Biochemist: The target is a Death-on-curing family protein from Betaproteobacteria: MLFITMQDILLMHGVLINRFGGSPGLRDKASLEAALMRPQSGYYPDVISQAAALFESLIINHPFIDGNKRIAFAAMDTFLRINNKKLNTDSIEAYRQIMHMFKAQELKFDHIDAWLRTICK

The starting binder is a nanobody: QLQLVESGGGLVQAGGSMRLSCAASGSIINSGMGWHRQAPGKQRELVAAILIHLTIYDDSVKGRFTISRDNTKNTVYLQMNSLKVEDTAVYYCARFSLEGDDFREYWGQGTQVTVSS

In silico complex, binder last:
Amino acid sequence: MLFITMQDILLMHGVLINRFGGSPGLRDKASLEAALMRPQSGYYPDVISQAAALFESLIINHPFIDGNKRIAFAAMDTFLRINNKKLNTDSIEAYRQIMHMFKAQELKFDHIDAWLRTICK
Amino acid sequence: QLQLVESGGGLVQAGGSMRLSCAASGSIINSGMGWHRQAPGKQRELVAAILIHLTIYDDSVKGRFTISRDNTKNTVYLQMNSLKVEDTAVYYCARFSLEGDDFREYWGQGTQVTVSS
Repeated sequence: MLFITMQDILLMHGVLINRFGGSPGLRDKASLEAALMRPQSGYYPDVISQAAALFESLIINHPFIDGNKRIAFAAMDTFLRINNKKLNTDSIEAYRQIMHMFKAQELKFDHIDAWLRTICK
Repeated sequence: QLQLVESGGGLVQAGGSMRLSCAASGSIINSGMGWHRQAPGKQRELVAAILIHLTIYDDSVKGRFTISRDNTKNTVYLQMNSLKVEDTAVYYCARFSLEGDDFREYWGQGTQVTVSS
């Protein structure tokens, strides 16, 4: 089981900000550390639930100045891939689903977990 | 003066192999390194990255391409096997580093890879 480290997510965020715009920087380092540790807690039974927890924690903790939704998705996708899972969806459909859950105030662990199980191999 | 110099590109037949190299003018320890590519009329896309503790591949190249690094030579490699015509692109070496929490990004000039059928 492989997990995303602090150094790696900071590099990933930097790439995303340079690519898509926004203000760089980390708003709250402790909240980022907490988000990265949540999947490692032993509470989540499989890779999919760990990915959902990582995604939700990055969204809720809002650790960066900008790009929190983008890095949350990128980190979740990367976590799945390095643990031999693949999202069977494209970026546009994934964005639409995430925004739907966000607007409905359903971007929470249970909904994210259920969604991932419908699109993950 | 930080520089990244790509080499190893050229023409190759489909099904063949090619290795790209990227030599950095300074230390790549504590840096992420990566390869991006840009096909004509398309946006630049990540192909592979080797970060501090993990390696990432685009789905289209997973199982065929391998990124590696030699920190003593400040060089990163992309081994490309089972090449397809759709792999034709300019391949760019990139270096990603942190100074504290400040992100810095450096790019090479690119090397052309052309896969013929």

Where do they meet?

Structural biologist: Every structure and outcome here is predicted, not measured. Numbering runs sequentially along each chain. The binder's CDR2 loop covers target Q7, D8, L11 and M12, with backbone hydrogen bonds to D8. In CDR3, binder F96, L98 and F103 cover a hydrophobic helical patch of target L10, L11, G14 and V15, while binder E105 hydrogen-bonds to target N18.

Biochemist: With that design as the baseline, does G32Q in CDR1 make it a weaker binder?

Structural biologist: Yes, far weaker in the prediction. Glycine only grazes target L11, and with glutamine no reliable pose emerges. There may be too little room for a side chain.

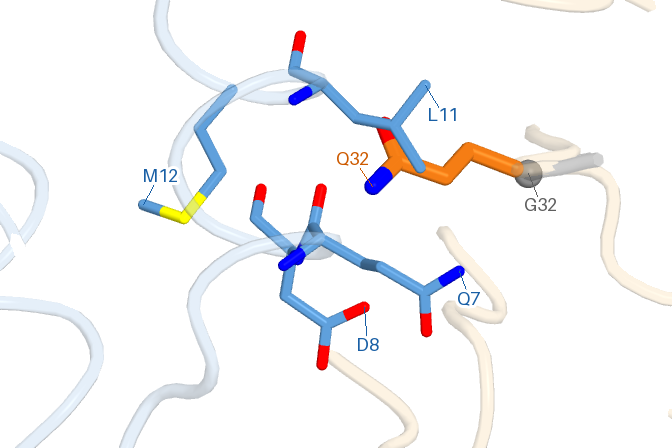
G32Q overlaid on the baseline pose near target Q7, D8, L11 and M12, with the old residue gray, the new orange and the target's blue. Each close-up shows one of several predicted models, with close polar atoms joined by dashes; the text follows the consensus of the predictions, so the two can differ.

Biochemist: Is binding lost with L54N+D101Y, in CDR2 and CDR3?

Structural biologist: No, predicted binding is about the same, and the baseline stays. N54 keeps leucine's contact with target D8 and adds a hydrogen bond. D101 only brushes target L10 and L26, whereas Y101 lies against target F73, S91, A94, Y95 and I98, in a different pose with no evident advantage.

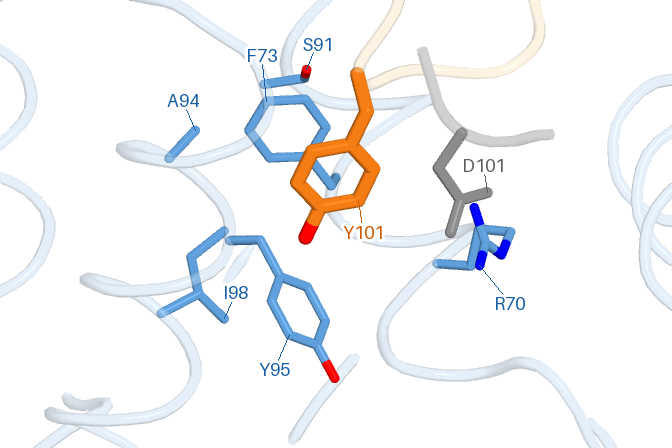
D101Y near target F73, Y95 and I98, with the old binder overlaid on the new pose.

Biochemist: Does S97A+E105D, both in CDR3, weaken binding?

Structural biologist: Yes, it is predicted to. In the baseline, S97 skims target L11 and E105 bonds to target N18. The variant cannot be placed confidently, and this trial alone cannot separate the changes.

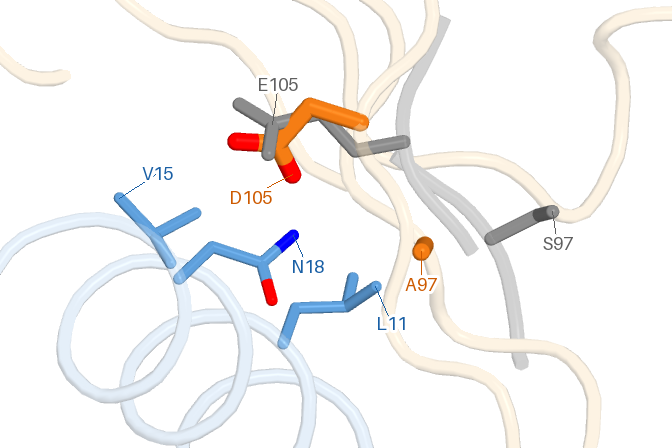
S97A+E105D overlaid on the baseline pose near target L11, V15 and N18.

Biochemist: Would E105D alone make binding worse or better?

Structural biologist: Far worse, by prediction, again without a dependable pose. Aspartate keeps the charge but is one carbon shorter, which may leave its carboxylate poorly placed beside target N18.

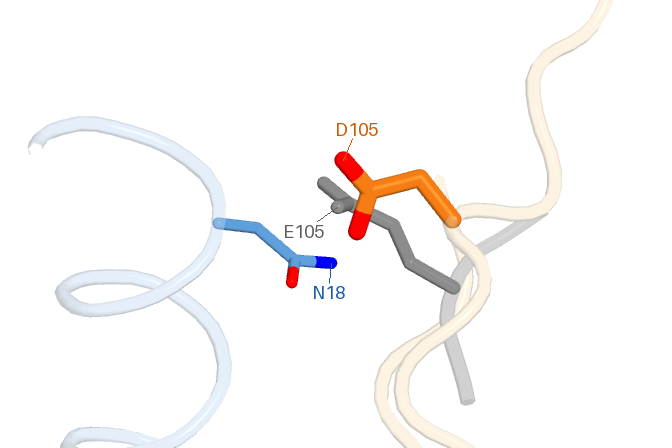
E105D overlaid on the baseline pose beside target N18.

Biochemist: Can you tell me whether L98F+E105L, in CDR3, damages the interface?

Structural biologist: No, predicted binding benefits greatly, and this becomes the baseline. F98 covers target L10 and L11 as leucine does, perhaps more fully with its broad ring. L105 trades the hydrogen bond to target N18 for a light touch, so that bond is dispensable here. Binder F96 takes over from F103 against target L11, and binder L54 gains a backbone hydrogen bond to target D8. Neither change can take sole credit.

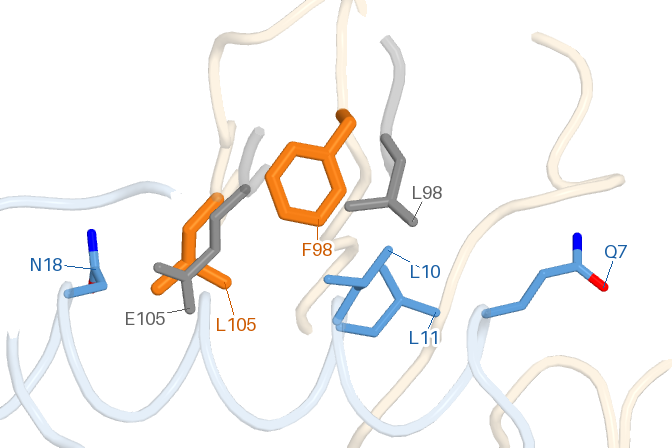
L98F+E105L with target Q7, L10, L11 and N18.

Biochemist: Does G32D make this new baseline a weaker binder?

Structural biologist: Yes, much weaker, as modelled. The pose changes, taking position 32 from beside target L11 to rest on V15 and hydrogen-bond to N18. Possibly the original arrangement cannot accommodate aspartate.

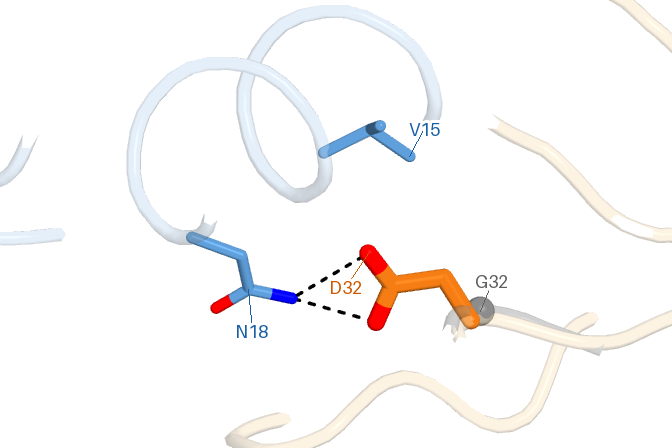
G32D near target V15 and N18, with the old binder overlaid on the new pose.

Biochemist: Is binding lost with H53G+F96V, in CDR2 and CDR3?

Structural biologist: Yes, predicted binding declines steeply, leaving no convincing pose. In the baseline, H53 hydrogen-bonds to target T5 and, through its backbone, D8, while F96 covers target L11 and V15. Both replacements remove a ring, and either could be responsible.

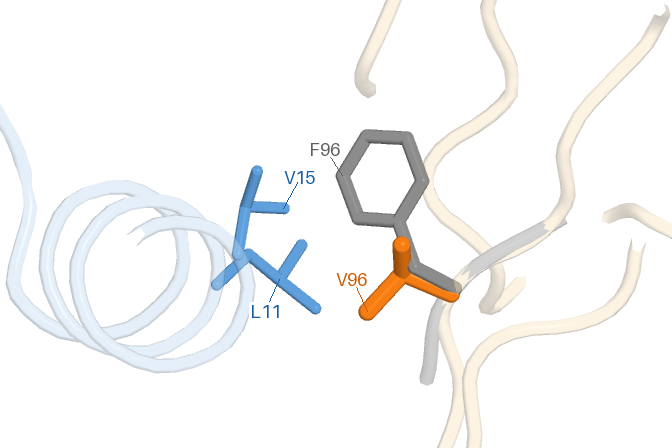
F96V overlaid on the baseline pose near target L11 and V15.

Biochemist: Does S97G weaken binding?

Structural biologist: No, it strengthens predicted binding and joins the baseline. Like serine, glycine hardly reaches target L11, but binder framework residue K62 gains hydrogen bonds to target N84 and the R81 backbone. Glycine's flexibility may let the binder settle more comfortably.

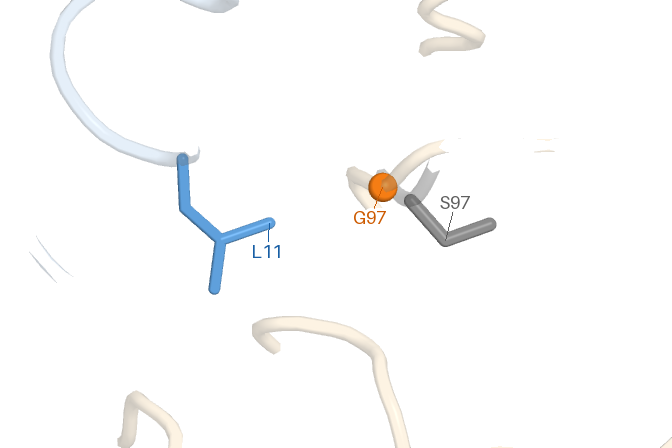
S97G beside target L11.

Biochemist: Would F98L make binding worse or better?

Structural biologist: Far worse, the prediction says. Leucine keeps target L10 but loses L11, and binder K62 loses its bond to target R81. This isolates position 98 and suggests that the larger ring helps span both target leucines.

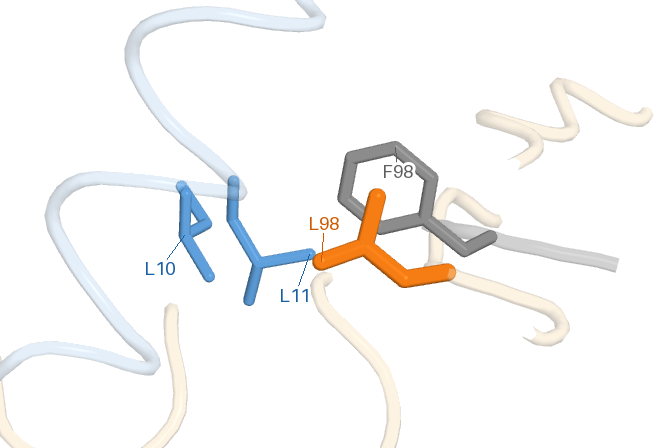
F98L beside target L10 and L11.

Biochemist: Can you tell me whether G32A damages the interface?

Structural biologist: Yes, binding is expected to suffer badly. Alanine presses on target L11, which glycine scarcely meets. However, binder L54 loses target I4 and its backbone bond to D8, and binder framework residue D59 stops packing against target K86. Even a methyl group may wedge the surfaces apart.

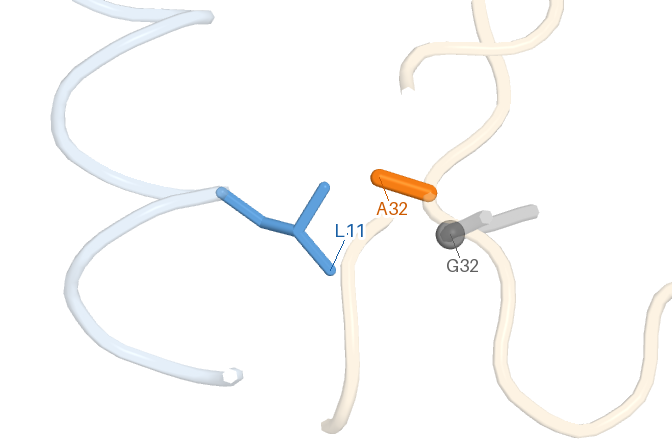
G32A beside target L11.

Biochemist: Does H53N make this a weaker binder?

Structural biologist: Yes, far weaker by prediction, with no trustworthy pose. Histidine rests against target T5 and Q7, hydrogen-bonding to T5 and, through its backbone, D8. Asparagine can also form hydrogen bonds, so the ring's shape and reach probably matter.

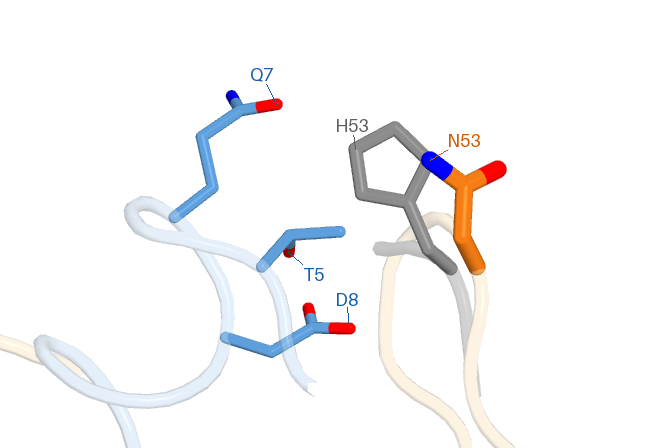
H53N overlaid on the baseline pose near target T5, Q7 and D8.

Biochemist: Is binding lost with F103R, in CDR3?

Structural biologist: Yes, modelled binding falls sharply, and the pose is uncertain. Phenylalanine lies across target L11, G14, V15 and N18. A helical glycine leaves a shallow hollow that plausibly suits a flat ring better than flexible, charged arginine.

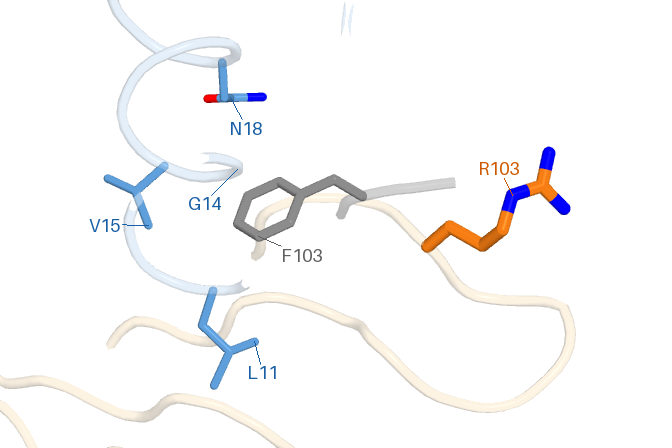
F103R overlaid on the baseline pose near target L11, G14, V15 and N18.

Biochemist: Does I56V+F98L weaken binding?

Structural biologist: Yes, severely in the prediction, with no reliable placement. Binder I56, in CDR2, normally meets target T78, and binder F98 meets target L10 and L11. Both side chains shrink, but F98L is harmful alone, so valine's effect remains unclear.

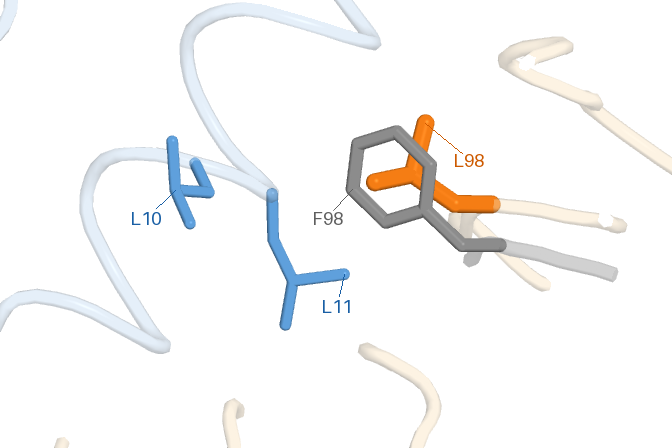
F98L overlaid on the baseline pose near target L10 and L11.

Biochemist: Would G32F make binding worse or better?

Structural biologist: Much worse, as computed, and no clear pose emerges. A ring might seem suited to target L11, but it probably cannot fit where glycine sits.

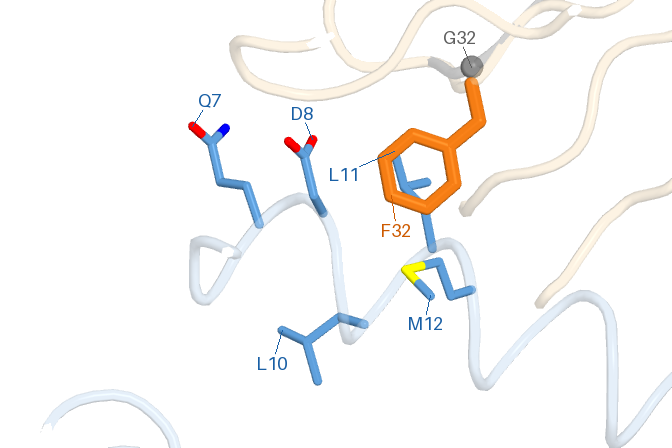
G32F overlaid on the baseline pose near target Q7, D8, L10, L11 and M12.

Biochemist: Can you tell me whether D102E, in CDR3, damages the interface?

Structural biologist: No, predicted binding benefits, and the change enters the baseline. Neither aspartate nor the longer glutamate contacts the target consistently, and binder K62 loses its bond to target N84. The contacts do not explain this gain.

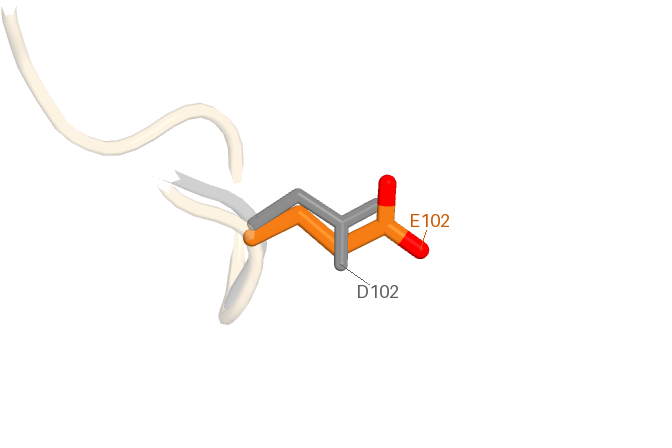
D102E, with no target residue close enough to draw.

Biochemist: On this baseline, does F98L make a weaker binder?

Structural biologist: Yes, it is predicted to be weaker. Leucine holds neither target L10 nor L11 steadily. Binder L51, in CDR2, picks up target L11, apparently without making up for the ring.

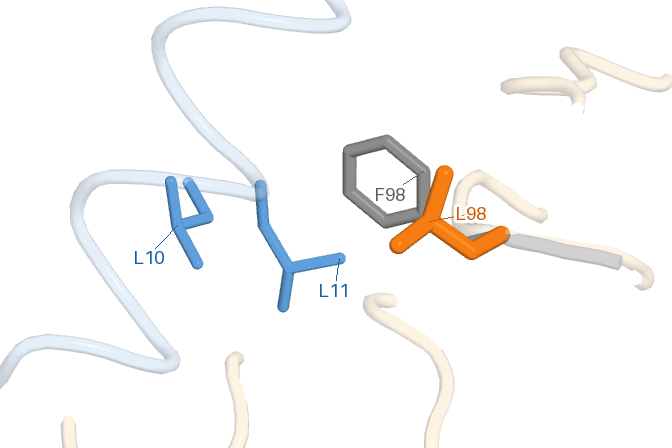
F98L near target L10 and L11.

Biochemist: Is binding lost with L54F+F98L?

Structural biologist: Yes, computed binding declines greatly. F54 keeps leucine's contacts with target I4, D8 and I82 and adds T78, but loses the backbone bond to D8. Binder L98 has no lasting contact, and binder K62 releases target R81. Both changes may contribute.

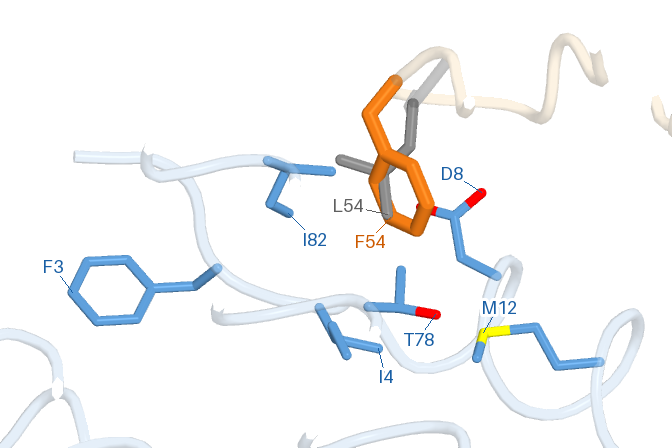
L54F among target F3, I4, D8, M12, T78 and I82.

Biochemist: Does L54F+F103V weaken binding?

Structural biologist: Yes, by a large predicted margin. F54 again gains target T78 and loses the backbone bond to D8. V103 meets target L11 and G14, giving up phenylalanine's contacts with V15 and N18. The pose shifts: binder H36, L46 and L51 gain target N18, V15 and L11, respectively, while binder I52 and H53 lose target Q7 and T5. Neither change is tested alone.

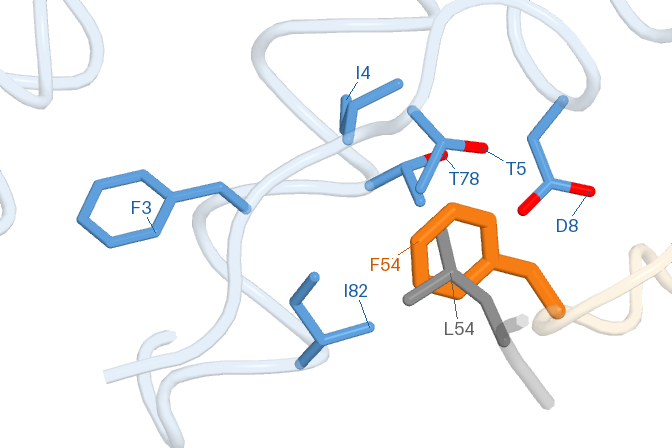
L54F among target F3, I4, T5, D8, T78 and I82.

Biochemist: Which design is best overall?

Structural biologist: The one carrying S97G+L98F+D102E+E105L, predicted to bind far better than the start, with a confidently modelled interface: QLQLVESGGGLVQAGGSMRLSCAASGSIINSGMGWHRQAPGKQRELVAAILIHLTIYDDSVKGRFTISRDNTKNTVYLQMNSLKVEDTAVYYCARFGFEGDEFRLYWGQGTQVTVSS

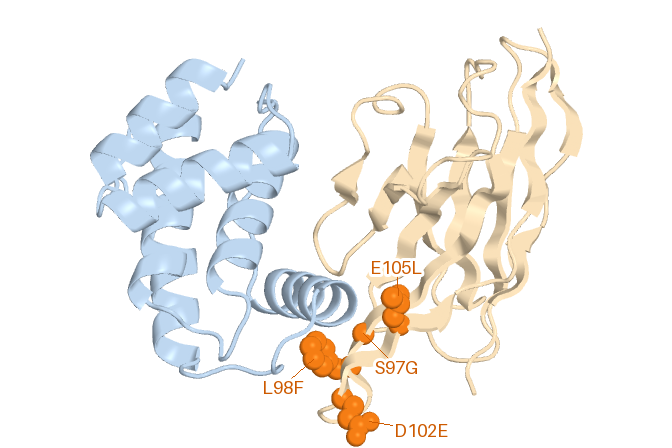
The final complex, with the target pale blue, the binder pale orange and side chains that differ from the start as orange spheres.

Biochemist: So what does this target want from a binder?

Structural biologist: The predictions favor aromatic rings at binder 96, 98 and 103 over target L10, L11, G14 and V15, with the clearest evidence at 98 and 103. In CDR2, they favor histidine at 53 against target T5, backbone hydrogen bonds from binder 52 through 54 to target D8, and aliphatic side chains at binder 51, 52, 54 and 56. Binder D59 adds salt bridges to target R81 and K86, and binder K62 bonds to the target R81 backbone, though neither position is varied.

They also favor glycine at binder 32 and 97, glutamate at 102 and, alongside F98, leucine at 105. They argue against adding a side chain at 32, replacing the rings at 53, 98 or 103, or placing aspartate at 105.